Target, a DUF4440 domain-containing protein: MLLLTLPLLAAGLAAAPSPAEDLRQQIRQADTQLFAVAFEACDADRAAAMTTEDMEFFHDKDGKSASSREDFRRSVANMCSNARKGGWSLRRELVEPSLQVFPLHDERALEIGDHRFHERGKDGVERWVGQARFIQVWRRVDGRWLAERVISYDHRAAD
Starting design, a 90-residue minibinder: MSDERIEKFIDTVLREGPPTERRVLFTIRQFMFFGDPPTDDEIDELLERLKKRYKKVVKEEGGGDDDSDEAIDRMFERIRRAVLRLLGRE

The predicted pose of the binder on its target:
Amino acid sequence: MLLLTLPLLAAGLAAAPSPAEDLRQQIRQADTQLFAVAFEACDADRAAAMTTEDMEFFHDKDGKSASSREDFRRSVANMCSNARKGGWSLRRELVEPSLQVFPLHDERALEIGDHRFHERGKDGVERWVGQARFIQVWRRVDGRWLAERVISYDHRAAD
Amino acid sequence: MSDERIEKFIDTVLREGPPTERRVLFTIRQFMFFGDPPTDDEIDELLERLKKRYKKVVKEEGGGDDDSDEAIDRMFERIRRAVLRLLGRE
């Protein structure tokens, strides 16, 4: 009795993502990388390079907080300098179930969701410190998604 | 720091309840992200105005025995120290 056990090559591969699912994955990756670079790595130059030159940032507690890539770079550098002096670091979490992504005209995408902010203090413990909602417009430039408009609103401290 | 920004800070902190350390620190982080950090004098002014506003709120709402002026003063002493630690100044 000779049973040929052929190894099944991965012929059951999942279907390719739809264009909508593919866009959602691209924007998720760009979004999480931007805030990881800006907040966790504290690399203001790299974070600014992930935005358009004419980017604008709006914050419900501070109004128009950046009117250009350079304003955004300076804001990130300032926050990171304060974090180093205080011995803490910040992490921004995208709340995955809340994420919605829609195509727009002219090589753009709309991103809507919720995010949470976490702080690691000198004791090495990470704590949830606050949350907000966000709306972001991304523009595809030379095959890369750059943040063009960033709106963070409804900021609330955790509790 | 302008009067408008101070009032916005105070309103933001008090909107959801007592001015706990967590609420004050979170609000300072939000305000500092896009601007210069406050000086020690600006922190003292901001916290004194917040404390005064909170004492008025407590009186108008008929707060409990644990909301005495002395208890609020001690609470704000802790908050001030926490703010200075956040800014690397203590």

The binding site mixes greasy and charged ground. The target's helices supplied Phe39, Ser75, Asn78, Met79, Asn82, Lys85 and Gly86, and its strands His59, Asp62, Ser65, Leu90, Phe117, Glu119, Val129, Gly130 and Gln131. Loops added Asp60, Lys61, Trp88 and the stretch from His155 to Asp159.

The starting binder met this surface mostly through its second helix. There Phe26 lay against the target's Phe117, Val129, Gly130, His155, Arg156 and Ala157, while Arg29 paired with Glu119 and Gln30 hydrogen-bonded to His59 and His155. Phe33 and Phe34 filled greasier ground near Met79 and Phe57. Helix 1 brought Arg5 to Asp62 and Thr12 to Lys61, and Leu86 in helix 4 met Trp88.

All contacts and outcomes below come from computer-predicted structures judged at the binding interface, not from laboratory measurement. Each mutant was compared with the running best, which at first was the starting design.

## Mutant 1: R15Q

This mutation near the end of helix 1 was predicted to bind about as well as the starting design, which stayed the running best. Arg15 had sat close to the target's Lys61, a pairing of like charges. Gln15 removed that charge but made only slight contact with the same lysine. Elsewhere, the binder's Glu16 came near Asp159, another pairing of like charges, and Phe33 lost its contact with Val76. Relief at one spot may have been offset by small losses at others.

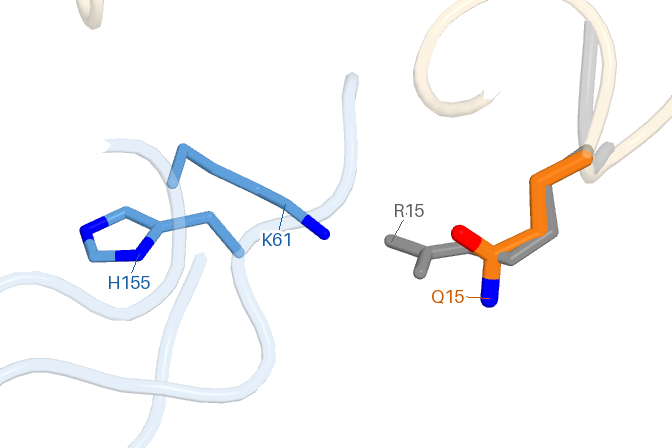
Close-up of R15Q, with the old side chain in gray, the new one in orange, and the target's Lys61 and His155 in blue. Only one of the repeated predictions is pictured each time, with dashes for its possible hydrogen bonds; the text counts only contacts that most of the models share.

## Mutant 2: R23Q

With R23Q, in helix 2, the binder was predicted to bind far better, and the mutation was carried forward. Arg23 had only rested against the target's Ala157. Gln23 touched both Arg156 and Ala157, and its side chain hydrogen-bonded to the backbone of Ala157. A neutral polar side chain probably suits a spot beside the positively charged Arg156 better than another arginine does. Nearby, Thr27 now touched Lys61, Phe31 touched Asp62, and the backbone of Phe33 bonded to that of Met79. Lys8 gave up its hydrogen bond to the backbone of Lys61.

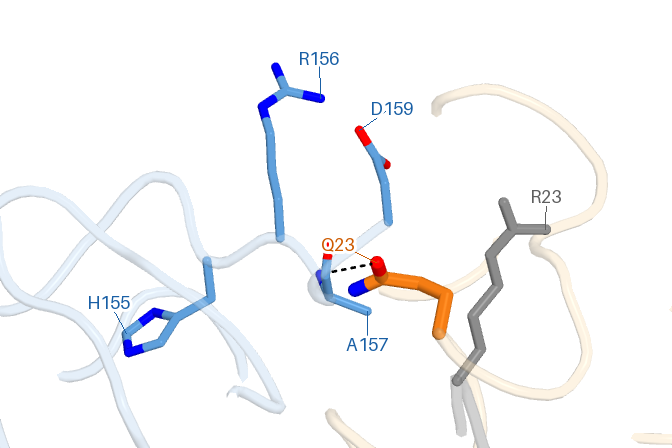
Close-up of R23Q with the target's His155, Arg156, Ala157 and Asp159.

## Mutant 3: R5K and L86K

This pair, one mutation in helix 1 and one in helix 4, was predicted to bind far worse than the running best, so neither was kept. Lys5 preserved the salt bridge that Arg5 had made with the target's Asp62. At position 86, Leu had packed against Trp88 and bonded to it through its backbone, whereas Lys86 held no steady contact. The whole binder also shifted: Gln23 lost its new contacts with Arg156 and the Ala157 backbone, and Phe26 came away from Phe117. The loss at Trp88 is the more visible of the two local changes, but a paired test cannot assign the blame.

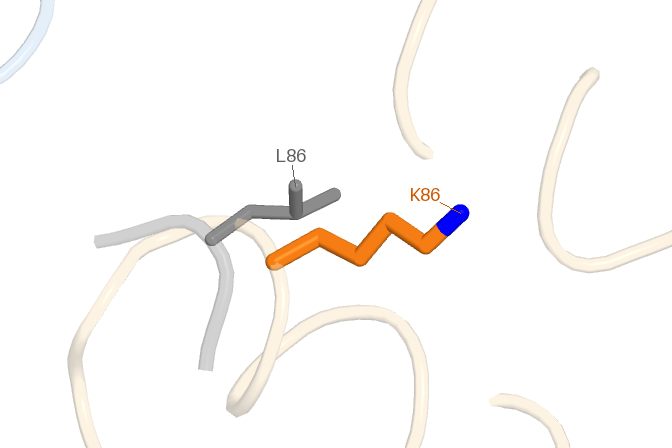
Close-up of L86K, with the old binder laid onto the new pose; no target residue is close enough to be drawn.

## Mutant 4: F31V and G35Q

Together, F31V in helix 2 and G35Q in the loop after it were predicted to bind better, and both joined the running best. Phe31 had touched the target's Asp62, and the smaller Val31 reached both Asp62 and Lys61. Gly35 had offered a backbone hydrogen bond to Asn78. Gln35 only grazed Asp62, Asn78 and Asn82, but the backbone of neighboring Phe34 took over the bond to Asn78. Gln30 regained His155, while Gln23 again lost Arg156 and the Ala157 backbone. A less bulky residue may fit better beside the charged pair Lys61 and Asp62, though the two mutations were not separated.

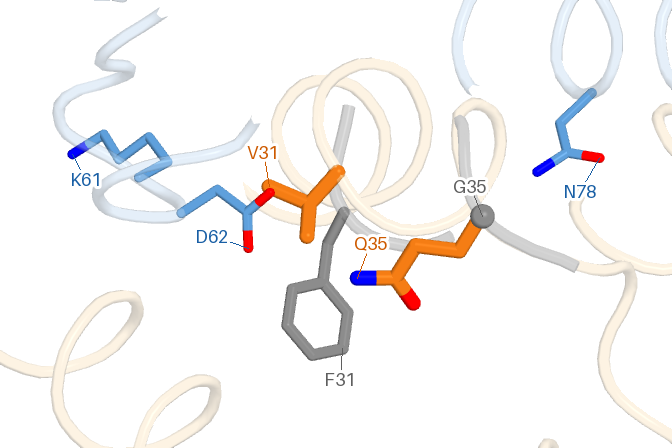
Close-up of F31V and G35Q with the target's Lys61, Asp62 and Asn78.

## Mutant 5: L86K

Tested alone on the updated design, L86K was predicted to bind far worse, and Leu86 stayed. Leu86 had packed on the target's Trp88 and formed a backbone hydrogen bond to it. With lysine there, the model found no reliable placement for the residue. Here the loss can be tied to this one mutation, at least in this version of the binder. The likely reason is that a charged side chain was a poor substitute for a greasy one against tryptophan.

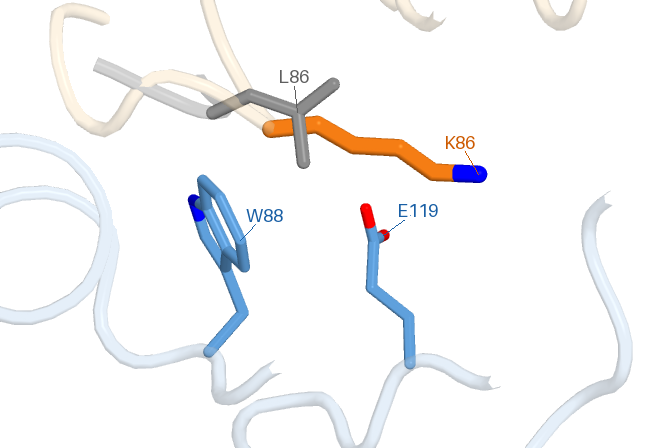
Close-up of L86K, laid onto the earlier design's pose, with the target's Trp88 and Glu119.

## Mutant 6: K8T, F33Q, F34S and D36T

These four mutations, spread over helix 1, the end of helix 2 and the following loop, were predicted to bind far worse as a set, and none was kept. Phe33 had packed on the target's Trp88 and made backbone bonds to Met79 and Asn82; Gln33 kept only the bond to Asn82. Phe34 had covered Phe39, Ser75 and Met79, but Ser34 touched only Ser75, although its backbone still reached Asn78. Asp36 lost a salt bridge with Arg74 when it became threonine, and Lys8, which had merely brushed Asp62 and Gly63, became a threonine without steady contact. The pose moved as well. Replacing two large aromatics with small or polar side chains probably stripped away greasy contact, but the set does not show how much each mutation cost.

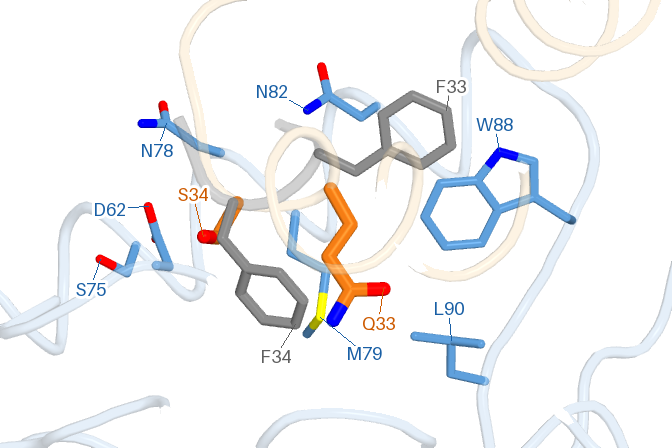
Close-up of F34S and F33Q with the target's Asp62, Ser75, Asn78, Met79, Asn82, Trp88 and Leu90.

## Mutant 7: R15V and R85F

The double mutant, changed in helices 1 and 4, was predicted to bind far worse than the running best, which was left unchanged. Both arginines had been marginal: Arg15 brushed the target's Asp60, and Arg85 brushed Gly86. Neither Val15 nor Phe85 could be placed with confidence. Such light contacts do not explain so large a drop, and the test does not show which mutation mattered.

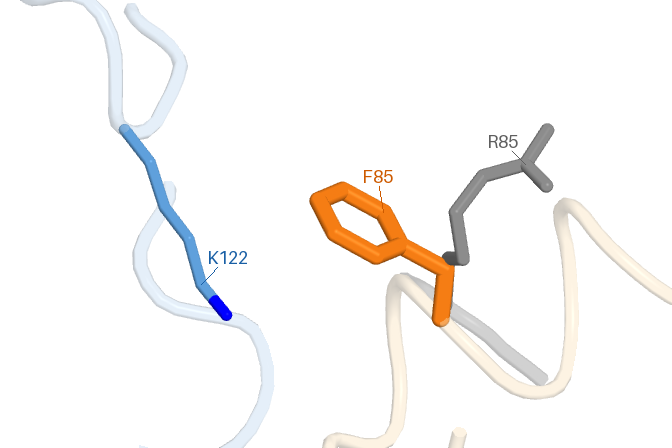
Close-up of R85F, laid onto the earlier design's pose, with the target's Lys122.

## Mutant 8: R5K

On its own, R5K in helix 1 left predicted binding about the same, and Arg5 was retained. In this version of the binder Arg5 only grazed the target's Asp62, and Lys5 made no steady contact at all. With so little contact to lose, a near-neutral result is reasonable.

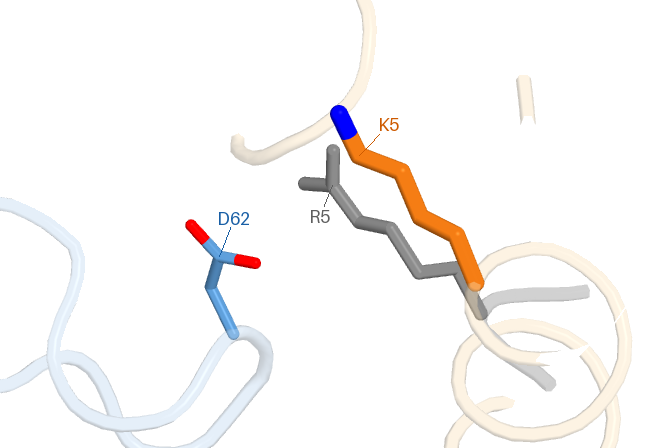
Close-up of R5K with the target's Asp62.

## Mutant 9: R29N

R29N, in the middle of helix 2, was predicted to bind worse, so the arginine remained. Arg29 had packed on the target's Glu119 and formed a salt bridge with it. Asn29 still managed a hydrogen bond to that glutamate, but it carries no charge, which probably made it a weaker partner for an acidic residue. Gln30 next door also lost its packing on His59.

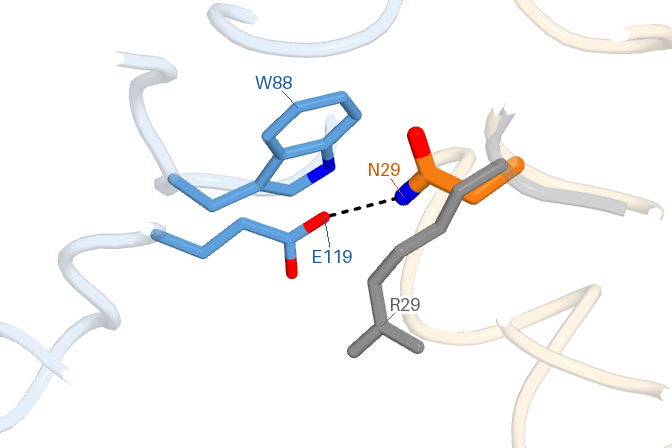
Close-up of R29N with the target's Trp88 and Glu119.

## Mutant 10: R15W, R22M, R29K and Q30L

This set, one mutation in helix 1 and three in helix 2, was predicted to bind far worse, and all four were dropped. Before the change, Arg22 hydrogen-bonded to the backbone of the target's Asp159, Arg29 paired with Glu119, and Gln30 bonded to both His59 and His155. Arg15 only brushed Asp60. None of the four replacements could be placed reliably. Leucine and methionine cannot replace the polar contacts of Gln30 and Arg22, which may have contributed, but the individual effects remain unknown.

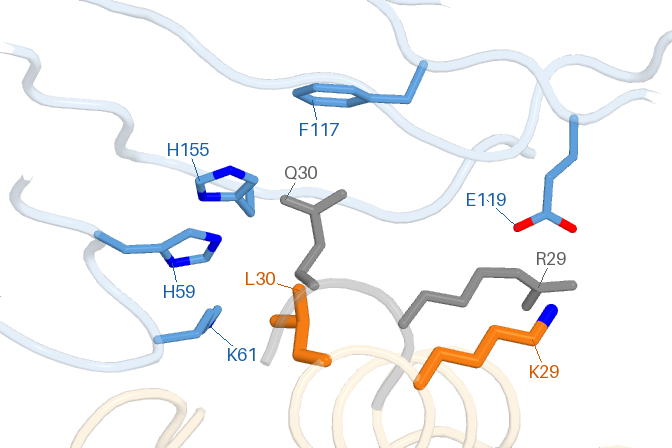
Close-up of Q30L and R29K, laid onto the earlier design's pose, with the target's His59, Lys61, Phe117, Glu119 and His155.

## Mutant 11: F34V and Q35H

Changing these two neighbors, at the end of helix 2 and the start of the loop, was predicted to make binding far worse, and the running best stood. Phe34 had packed on the target's Phe39, Ser75 and Met79. Val34 kept Met79 and the backbone bond to Asn78 but lost the other two. His35 gained a hydrogen bond to Asp62, where Gln35 had only grazed the surface. The smaller valine probably left part of the greasy patch uncovered, though His35 may also have played a part.

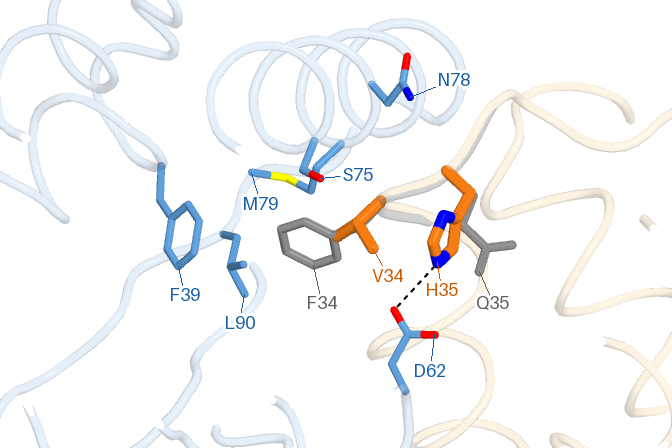
Close-up of F34V and Q35H with the target's Phe39, Asp62, Ser75, Asn78, Met79 and Leu90.

## Mutant 12: K8E, R15Q, F26A and D36G

The combination of two mutations in helix 1, one in helix 2 and one in the loop was predicted to bind far worse, and nothing was carried forward. The most connected residue among them was Phe26, which lay against the target's Phe117, Val129, Gly130, His155, Arg156 and Ala157. Asp36 had a salt bridge with Arg74, while Lys8 and Arg15 made only light contact. No replacement had a dependable position. Alanine is far too small to fill the space of a phenylalanine, a plausible source of much of the loss, but this set alone cannot prove it.

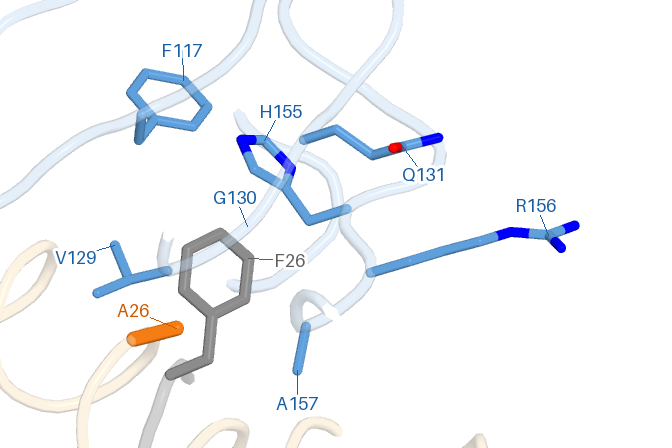
Close-up of F26A, laid onto the earlier design's pose, with the target's Phe117, Val129, Gly130, Gln131, His155, Arg156 and Ala157.

## Mutant 13: F26R

As a single mutation in helix 2, F26R was predicted to bind far worse, and Phe26 was kept. Arg26 formed a salt bridge with the target's Glu119 and still touched Val129, but contact with Phe117, Gly130, His155, Arg156 and Ala157 disappeared. Gln30 also lost its hydrogen bond to His59. One new charge pair evidently did not make up for the broad aromatic contact in the model, perhaps because arginine is a poor match for the greasy part of this surface.

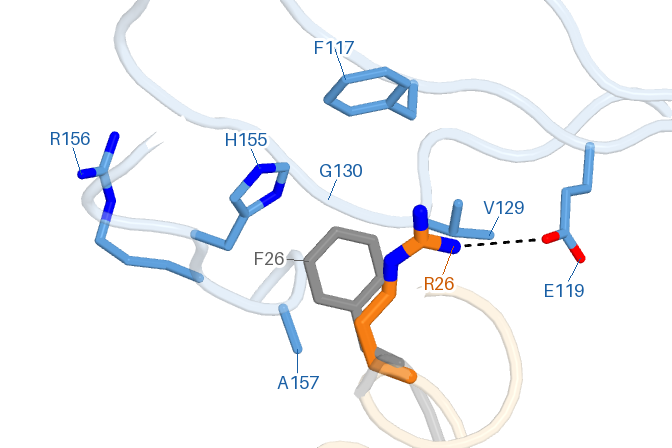
Close-up of F26R with the target's Phe117, Glu119, Val129, Gly130, His155, Arg156 and Ala157.

## Mutant 14: T27D, P37N, R85E and L86K

These four mutations, in helix 2, the loop and helix 4, were together predicted to bind better, and all became part of the running best. Thr27 had packed on the target's Lys61; Asp27 did so too and added a salt bridge. Lys86 kept the leucine's packing and backbone bond at Trp88 and gained a salt bridge with Glu119. Asn37 and Glu85 made only light contact. Gln23 recovered Arg156 and bonded to the His155 backbone, while Gln30 lost its bonds to His59 and His155. The new pairings of opposite charge may have helped, but no single mutation can be credited. L86K had failed alone, so its effect appears to depend on its surroundings.

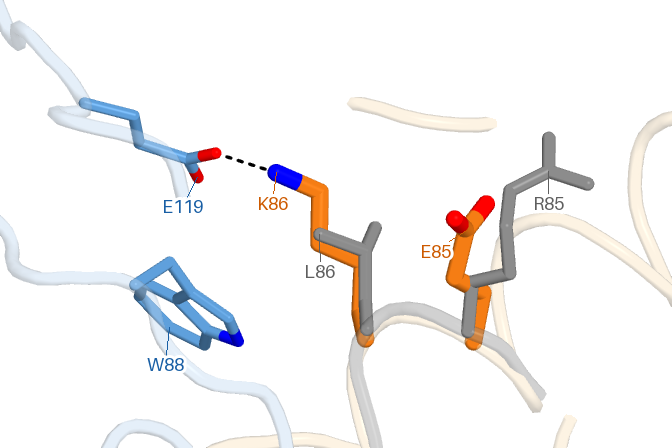
Close-up of L86K and R85E with the target's Trp88 and Glu119.

## Mutant 15: R5K

Repeated on the new running best, R5K was again predicted to bind about equally well, and Arg5 stayed. This time Arg5 had a salt bridge with the target's Asp62, and Lys5 preserved it while also packing on that residue. Gln30 gained a hydrogen bond to His59. Both side chains are positively charged, which probably explains why they were interchangeable here.

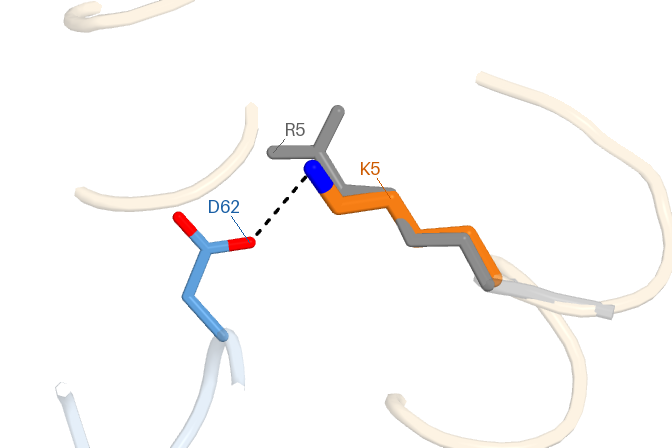
Close-up of R5K with the target's Asp62.

## Mutant 16: D36Q and G88T

This pair, in the loop after helix 2 and the loop near the binder's end, was predicted to bind far worse, and both mutations were rejected. Asp36 had only grazed the target's Asn78; Gln36 grazed Asn78, Ser81 and Lys85. Gly88 had brushed Lys85 and Gly86, and Thr88 held nothing steadily. The pose shifted, and Gln30 lost its contacts with His59 and Asp62. The local contacts were too slight to explain the size of the drop or to show which mutation caused it.

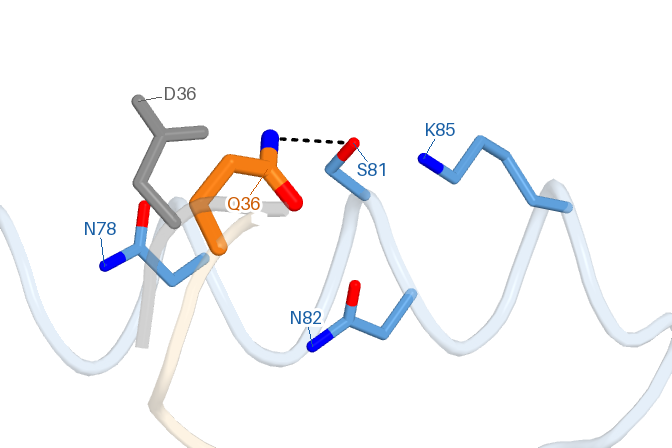
Close-up of D36Q with the target's Asn78, Ser81, Asn82 and Lys85.

## Mutant 17: T12L, D27Q, F34M and P38L

The last set, covering helix 1, helix 2 and the loop, was predicted to bind worse, and the running best was unchanged. Leu12 packed on the target's Lys61 just as Thr12 had. Gln27 lost the salt bridge with Lys61 but hydrogen-bonded to the backbone of His155. Met34 still covered Ser75 and Met79, yet it lost Phe39 and the backbone bond to Asn78. Leu38 made no steady contact, and Gln23 lost its contacts with Arg156 and the backbones of His155 and Ala157. Giving up the charge opposite Lys61 may have hurt, but the four effects cannot be separated.

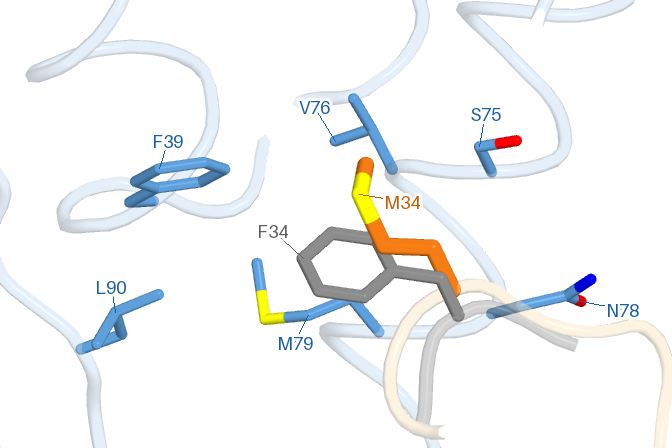
Close-up of F34M with the target's Phe39, Ser75, Val76, Asn78, Met79 and Leu90.

## The overall best design

The best design was the one reached with mutant 14. It combined R23Q, F31V, G35Q, T27D, P37N, R85E and L86K, and was predicted to bind far better than the starting design.

Overall best design: MSDERIEKFIDTVLREGPPTERQVLFDIRQVMFFQDNPTDDEIDELLERLKKRYKKVVKEEGGGDDDSDEAIDRMFERIRRAVLEKLGRE

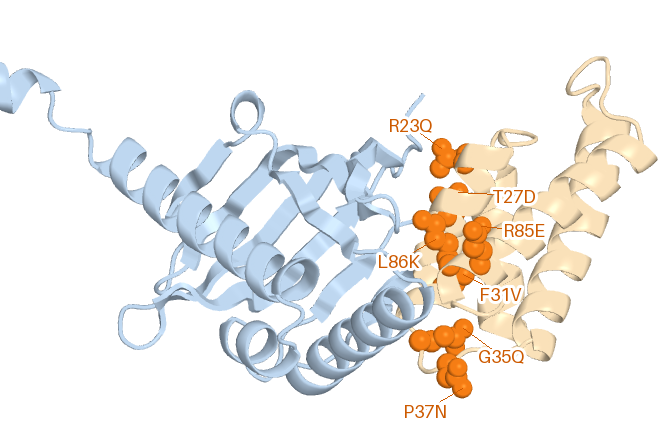
The whole final complex, with the target in pale blue, the binder in pale orange, and the side chains that differ from the start as orange spheres.

## What this target wants from a binder

The predictions favor a second helix that carries most of the interface. Position 26 has the clearest requirement, a large aromatic side chain against Phe117, Val129 and the His155 to Ala157 stretch: arginine alone was far worse, and alanine failed within a set. Position 34 also seems to want phenylalanine, over Phe39, Ser75 and Met79, since serine, valine and methionine all lost ground, though always alongside other mutations. Phe33 is best kept on similar but thinner evidence.

Charge should answer charge. Position 29 favors arginine opposite Glu119; asparagine alone was worse, and lysine was tried only in a failed set. Position 5 accepts arginine or lysine near Asp62. Aspartate at 27 suits Lys61 in the best design, but its own share is unproven. Position 23 favors neutral, polar glutamine near Arg156 and Ala157, the clearest single gain.

Position 86 calls for caution: lysine was far worse alone, yet worked in the company of T27D, P37N and R85E. The predictions also advise against trading Gln30 for a greasy residue or disturbing Asp36 without testing each mutation singly, because those changes failed only in groups.